The surface this minibinder covered was a run of beta strands and their neighbouring loops, part aromatic and part polar, on an LtfC/p132/Gp6 beta-sandwich domain-containing protein from Nocardia.

The target sequence was: MTTPLGWEPSRRPLVLSVGANFTHSIKSATSAFPAGISAWIEIRDSTSTTVLDTWNATNISTTSVDWIVAAAAAAAIPTGARYRLYVTIPTSPATTFEWFYGQVVRKQ

The 72-residue binder began as: SEEIYEAVREAIEELKEKGEFDPADFDDFSVVPAPGGYVLLGIKGPNDTVAIFFPNPTPEELKEAIKELKKS

In silico complex, binder last:
Amino acid sequence: MTTPLGWEPSRRPLVLSVGANFTHSIKSATSAFPAGISAWIEIRDSTSTTVLDTWNATNISTTSVDWIVAAAAAAAIPTGARYRLYVTIPTSPATTFEWFYGQVVRKQ
Amino acid sequence: SEEIYEAVREAIEELKEKGEFDPADFDDFSVVPAPGGYVLLGIKGPNDTVAIFFPNPTPEELKEAIKELKKS
Repeated sequence: MTTPLGWEPSRRPLVLSVGANFTHSIKSATSAFPAGISAWIEIRDSTSTTVLDTWNATNISTTSVDWIVAAAAAAAIPTGARYRLYVTIPTSPATTFEWFYGQVVRKQ
Repeated sequence: SEEIYEAVREAIEELKEKGEFDPADFDDFSVVPAPGGYVLLGIKGPNDTVAIFFPNPTPEELKEAIKELKKS
């Protein structure tokens, strides 16, 4: 088995539905998230080179990081878009990790 | 990495055989980085993910972490 240098994020589709908000919640099961945690989703073009939109977590509590993205913002995302989800843990210095990435998939 | 994914999969299978965890309650599991260790992510559905932070776990620590996903 070959261990990569750096950590590989989890590849998953981000699904958008016609006329719906995009929502997702990441919840801590056993302990509070580190104080000062932040998270955002970059929506990118089909080559993952240009950031088309940035969706900051709309709510961060001690146990939950939540997105409720307006339906209009979700509807504006073009076919073939990609995304990357980042989390920053406020260590000294602060450390940013990519947790998820993949294709944006639109369902009818 | 594949090593930690295999350790997670083995821990889940052992707990399932003991009746202490049902992986069918989750769509999938992932392991992602955090300072000092890993985060186990349990994907419950398209809208819901549960996270547990842990430093370099022993097999027993991993099993206890997996059981905690069930409680949330």

Nothing you will hear was measured: the structures were computed, and every effect on binding was a prediction drawn from a model's assessment of the interface.

At the start, the binder's third strand paired with the target's backbone around Ser25 and Lys27. Its first strand and the following loop lay across the target's Trp7, Phe97 and Trp99, and its Asp28 formed a salt bridge with the target's Arg12. A script chose the replacements, and each variant was compared with the current lead, the best design up to then.

We begin with A34W, in that loop, where the binder's Ala34 only grazed the target's Phe97. The interface was predicted to become stronger. The tryptophan lay against the target's Pro34, Val87, Ile89, Phe97 and Trp99, while the binder's Phe53 let go of Pro34 and Trp99, and its Pro35 of Thr91. The large ring probably filled a hydrophobic hollow that alanine could not. This became the current lead.

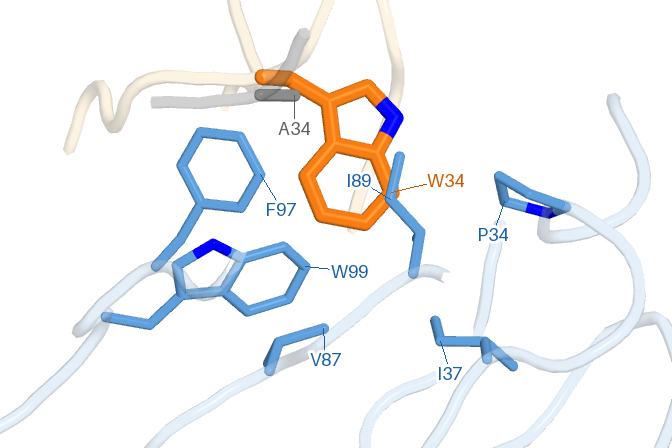
A34W is shown among the target's Pro34, Val87, Ile89, Phe97 and Trp99, with the old side chain gray, the new one orange and target residues blue. Throughout, dashed lines are the polar contacts of just the one model drawn; the text goes by what most predictions agree on, which may be fewer bonds.

Next came S30M, P33L and A51P. The binder's Ser30 had hydrogen-bonded to the target's Ser10, Pro33 had rested on Trp7 and Phe97, and Ala51 had paired with the backbone of Lys27 and Ala29. The computed call was that binding went sharply down. No reliable pose emerged. Proline has no amide hydrogen to donate, so A51P may have broken the pairing, though any of the three could have contributed.

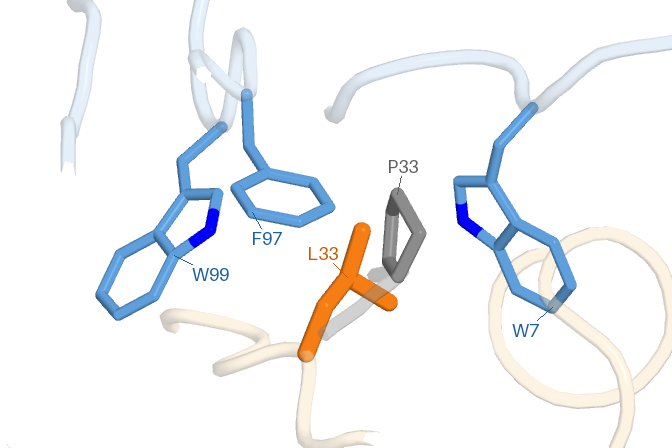
P33L is shown near the target's Trp7, Phe97 and Trp99, with the variant laid onto the earlier pose.

D28Q, N47L and A51T changed the binder's salt bridge to the target's Arg12, its Asn47 hydrogen bonds to Thr23 and Ser25, and that same Ala51. This variant was expected to bind far less tightly than the current lead. The model could not place it with confidence. Losing both a charge and a polar side chain was a plausible cause.

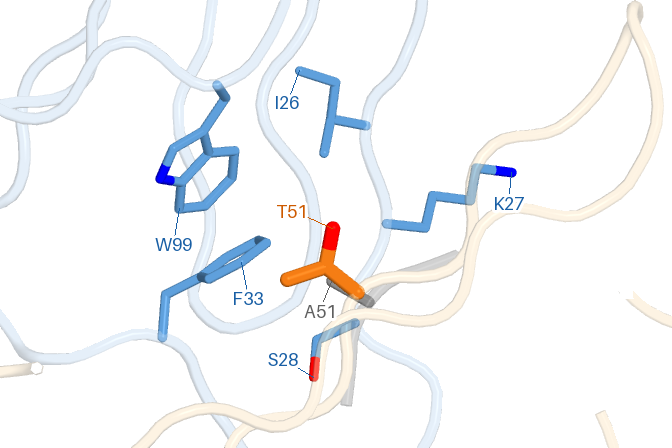
A51T is shown with the target's Ile26, Lys27, Ser28, Phe33 and Trp99.

Then came Y38H, I43K and D48K. The binder's Tyr38 had leaned on the target's Trp7, Ile43 on Arg12, and Asp48 had a salt bridge with Lys27. The model expected greatly diminished binding, and its pose was uncertain. I suspect the new lysines were repelled by Arg12 and Lys27, although the histidine's share could not be separated.

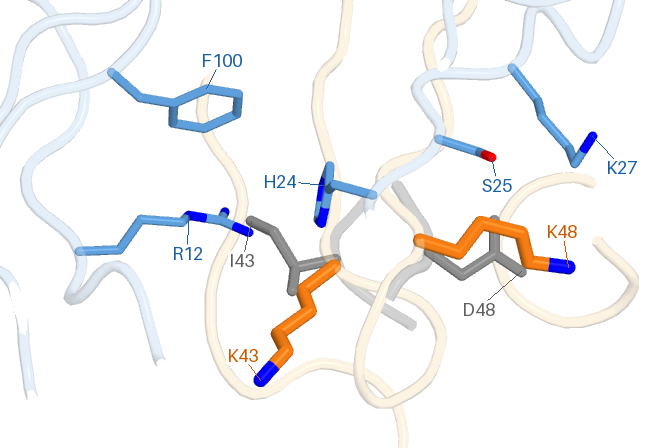
D48K and I43K are shown near the target's Arg12, His24 and Lys27.

G45D, N47S and E68W involved the binder's Gly45, which brushed the target's His24, Asn47 with its bonds to Thr23 and Ser25, and Glu68, which sat against Thr30. Predicted binding was worse, with no dependable pose. A loop deprived of its flexible glycine, or a bulky ring beside Thr30, might have been responsible.

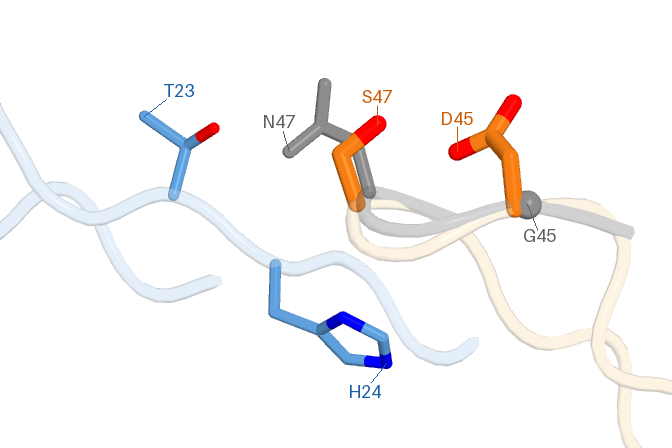
N47S and G45D are shown beside the target's Thr23 and His24.

D28E, on its own, lengthened the binder's acid that paired with the target's Arg12. The modelled interface became weaker, and the binder's placement was unclear. Since the charge was unchanged, reach and geometry probably mattered in this arrangement.

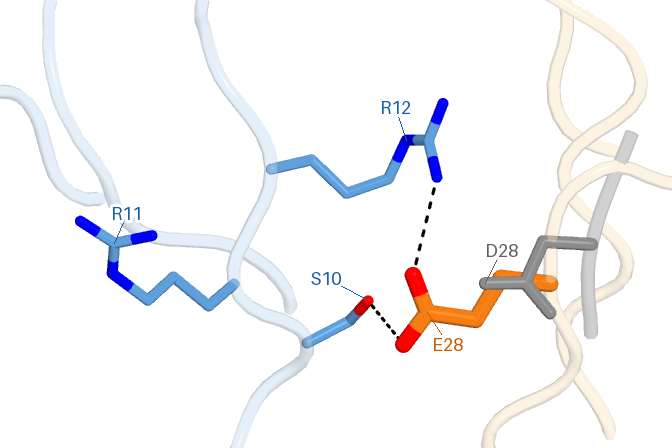
D28E is shown with the target's Ser10, Arg11 and Arg12.

With S30T and V50M, we return to the binder's Ser30, bonded to the target's Ser10, and add Val50, which touched Ala29. The prediction was that binding stayed about flat. The threonine leaned on Ser10 without the hydrogen bond, the methionine reached Lys27 as well as Ala29, and the binder's Trp34 lost touch with Phe97. Gains and losses may have cancelled, and the current lead stayed.

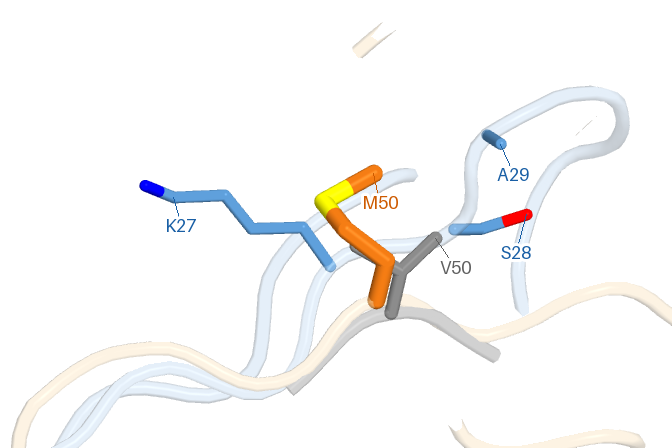
V50M is shown beside the target's Lys27, Ser28 and Ala29.

D28I and P35L replaced the binder's acid facing the target's Arg12 and the proline resting on Ile89 and Phe97. The variant was predicted to bind much less tightly, and it found no convincing pose. Isoleucine could not form the salt bridge, and leucine may have loosened the loop carrying the binder's Trp34.

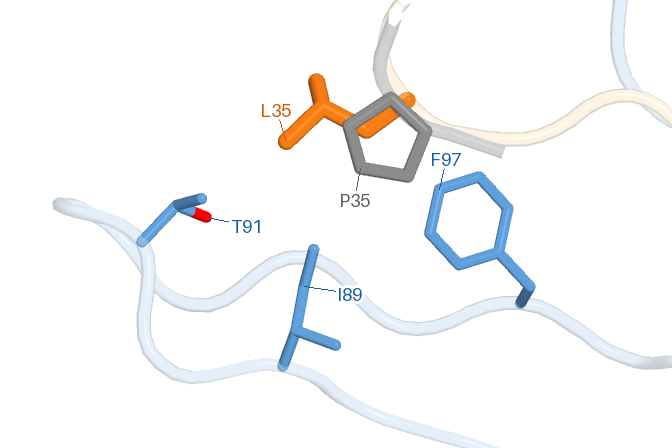
P35L is shown against the target's Ile89, Thr91 and Phe97.

V32I and E68D altered the binder's Val32, on the target's Trp99, and Glu68, on Thr30. The model expected essentially unaltered binding. Both new residues kept those partners, and the binder's Phe53 regained Trp99. These conservative replacements apparently preserved the local chemistry, and neither was carried forward.

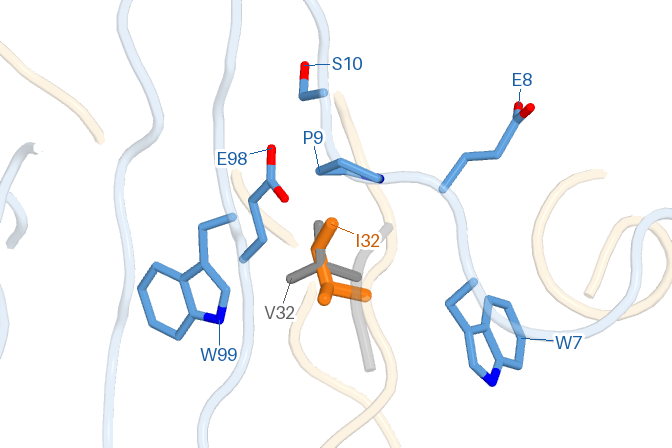
V32I is shown with the target's Trp7, Ser10, Glu98 and Trp99.

L69I fell in the binder's second helix, where Leu69 had no consistent contact with the target. Computed binding was worse, and the pose became doubtful. The contacts did not explain this, though a beta-branched side chain may have suited the helix less well.

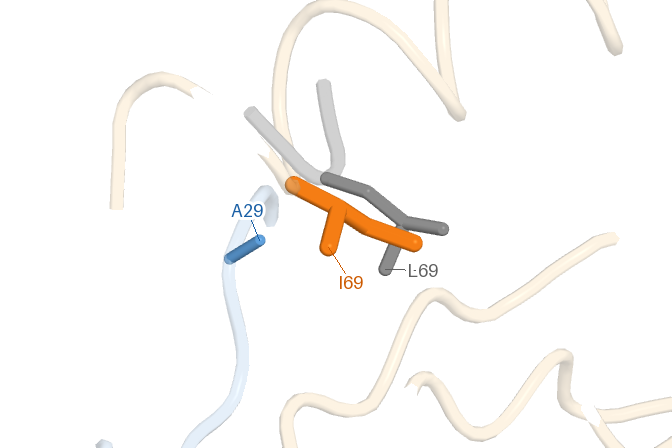
L69I is shown with the target's Ala29.

Y38Q replaced the binder's second-strand tyrosine, which lay against the target's Trp7. The interface was predicted to weaken, and the model settled on no trustworthy arrangement. A flexible, polar glutamine was probably a poor substitute for a broad ring against tryptophan.

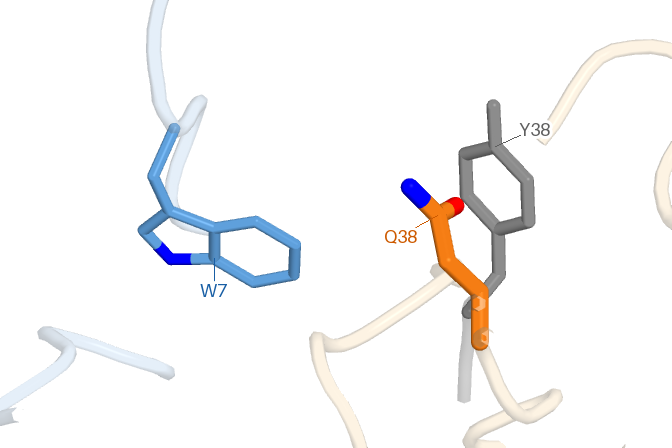
Y38Q is shown beside the target's Trp7.

V32I then returned with G45Y and I52N. The binder's Val32 had touched the target's Trp99, Gly45 had skimmed His24, and Ile52 had rested on Ala29. The computed call was that binding fell steeply. There was no credible pose to inspect. Because V32I had been tolerated earlier, suspicion fell on the bulky tyrosine in the loop or the polar asparagine beside Ala29.

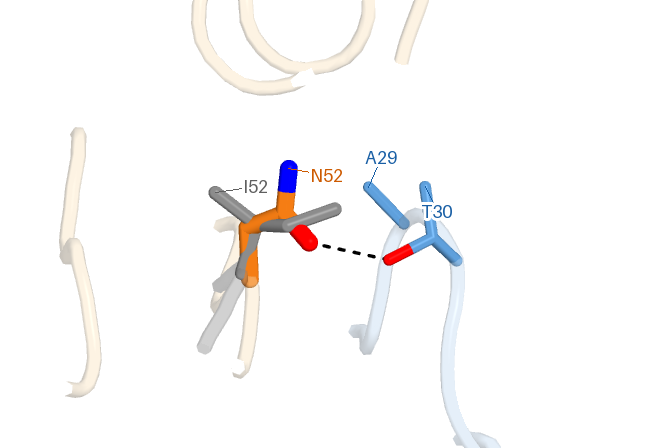
I52N is shown near the target's Ala29 and Thr30.

Now consider Y5Q, N47T and S72N. The binder's Tyr5 had no lasting target contact, Asn47 bonded to the target's Thr23 and Ser25, and Ser72 touched Ala29. This variant was expected to bind more tightly than the current lead. Gln5 stayed clear of the target, Thr47 kept the Ser25 backbone bond but lost Thr23, and Asn72 remained on Ala29. The binder's Glu2 also approached the target's like-charged Glu8. Threonine's preference for strands may have helped, but the contacts offered no clear reason. All three replacements were carried forward.

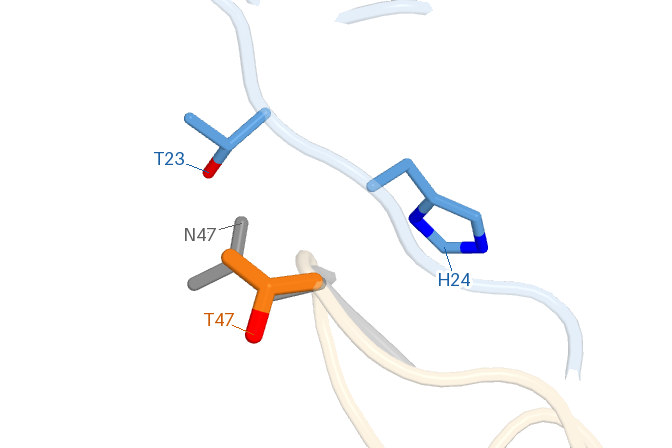
N47T is shown beside the target's Thr23 and His24.

T49I and I52P followed. The binder's Thr49 had hydrogen-bonded to the target's His24, touched Ile26 and paired with the backbone of Ser25 and Lys27, while Ile52 lay on Ala29. The model expected improved binding. And here the pose shifted: Ile49 now sat on Ala29, and Pro52 just reached Thr30. The binder's Val32 gained Phe100, and its Pro33 gained packing and a backbone hydrogen bond with Trp99. Its Asp28 lost the Arg12 salt bridge, Ile4 left Trp7, and Glu2 moved away from Glu8.

My reading is that the third strand slid into a new register, seating the binder better on the aromatic patch. Neither replacement could be credited alone, and the pair became part of the current lead.

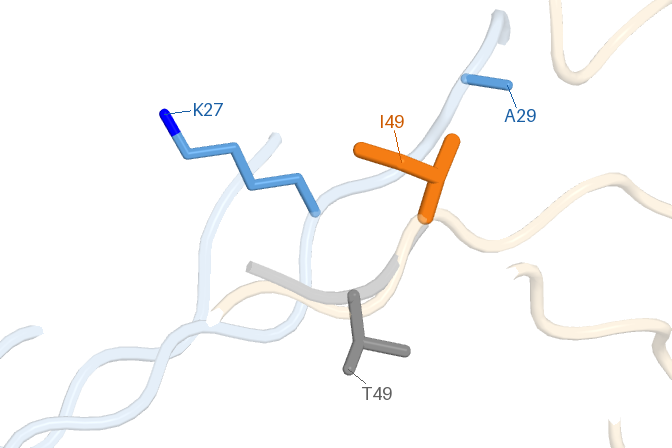
T49I is shown with the target's Lys27 and Ala29, with the old binder laid onto the new pose.

E68A shortened the binder's second-helix glutamate, which had pressed against the target's Thr30. Predicted binding was far better. The alanine only lightly touched Ala29 and Thr30, the binder's Ile4 returned to Trp7, and its Asp48 lost a contact with Ile26. Removing a charged group from this spot, with a residue that favors helices, probably let the binder settle. That would fit E68D, which kept the charge and brought no evident gain, albeit in the earlier pose and alongside V32I. The alanine was kept.

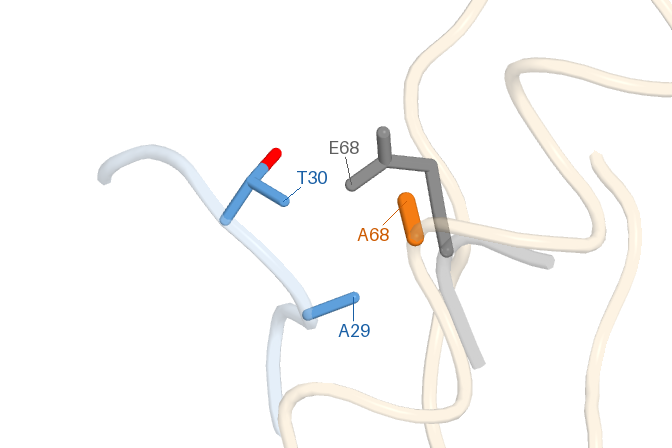
E68A is shown beside the target's Ala29 and Thr30.

Next were P35A, D48A and I49T. The binder's Pro35 lay on the target's Ile89, Thr91 and Phe97, and Ile49 on Ala29. Asp48 now held the Arg12 salt bridge, a hydrogen bond to His24 and the backbone pairing with Ser25 and Lys27. The modelled interface became much weaker, with no secure pose. Polar anchoring and hydrophobic cover were probably lost together.

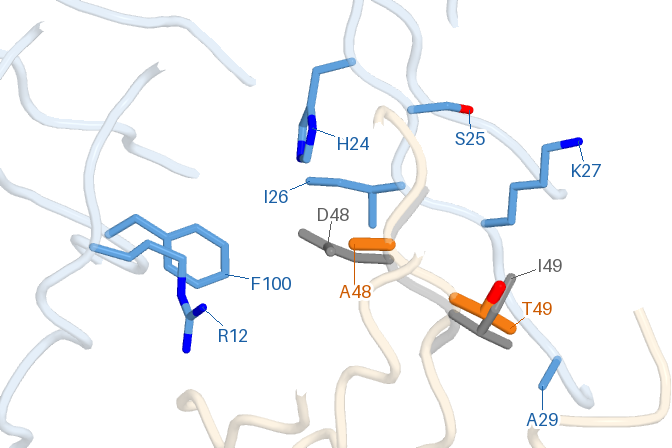
D48A and I49T are shown along the target's Arg12, His24, Ser25, Lys27 and Ala29.

T47N and D48V changed the binder's Thr47, lying on the target's Ser25 and Lys27, and again Asp48, the partner of Arg12 and His24. The prediction was that binding dropped heavily, and the model could not dock the variant confidently. Valine could offer neither the salt bridge nor a side-chain hydrogen bond, a likely cause, although the asparagine may have contributed.

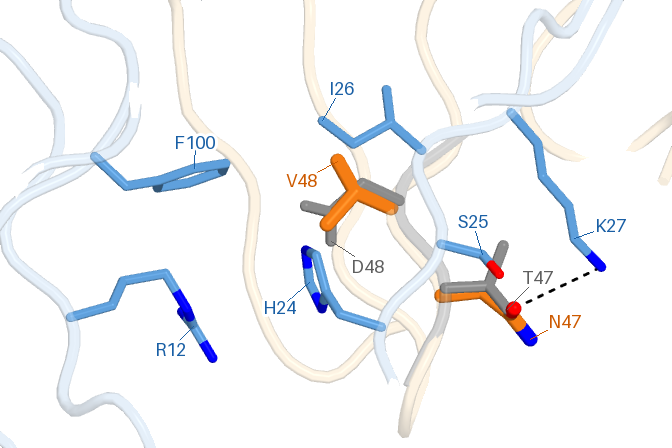
D48V and T47N are shown with the target's Arg12, His24, Ser25 and Lys27.

T47R changed only that binder threonine against the target's Ser25 and Lys27. The variant was expected to bind far less tightly than the current lead. The arginine still touched Lys27 but brought a positive charge close to it. The binder's Asp48 regained Ile26, and Ile4 lost Trp7. Repulsion seemed the likeliest explanation.

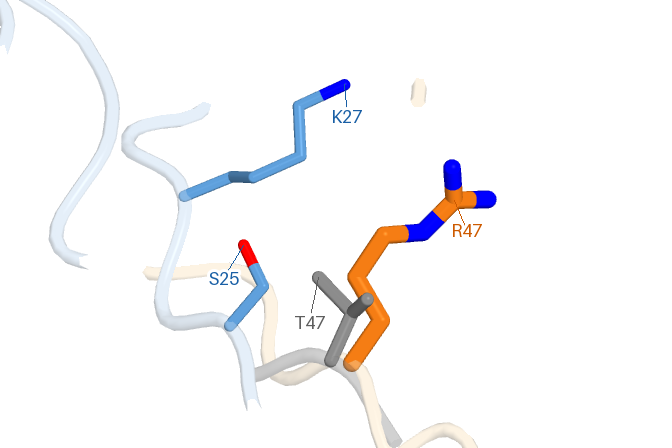
T47R is shown next to the target's Ser25 and Lys27.

So the best design overall was the E68A variant, which also carried Y5Q, A34W, N47T, T49I, I52P and S72N. Its modelled interface was confident, and its predicted binding was far better than the starting design's.

Its sequence was: SEEIQEAVREAIEELKEKGEFDPADFDDFSVVPWPGGYVLLGIKGPTDIVAPFFPNPTPEELKEAIKALKKN

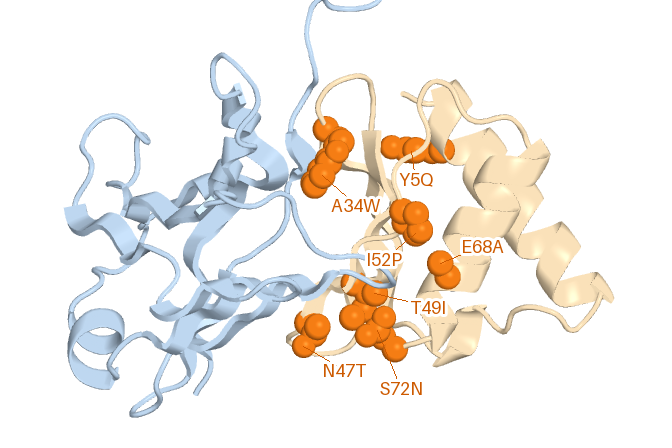
The whole final complex is shown with the target pale blue, the binder pale orange and side chains that differ from the start as orange spheres.

What, then, did this target want? The predictions favored hydrophobic cover for its aromatic patch: the binder's Trp34 against the target's Pro34, Ile89 and Trp99, prolines at 33 and 35 on Phe97, Val32 and Leu41 on Trp99 and Phe100, and Tyr38 and Ile4 on Trp7.

Along the target's strand from His24 to Ala29, they favored backbone pairing through binder positions 48 and 50, an aspartate at 48 facing Arg12 and His24, and a small, uncharged threonine at 47. Isoleucine at 49 and proline at 52 were supported as a pair, and a small alanine was preferred at 68, beside the target's Thr30.

They argued against positive charge near the target's Lys27 and probably Arg12, against glutamine in place of the binder's Tyr38, and against isoleucine in place of its Leu69. Above all, every variant that replaced the acid then paired with Arg12, whether at binder position 28 or 48, was predicted to bind less well.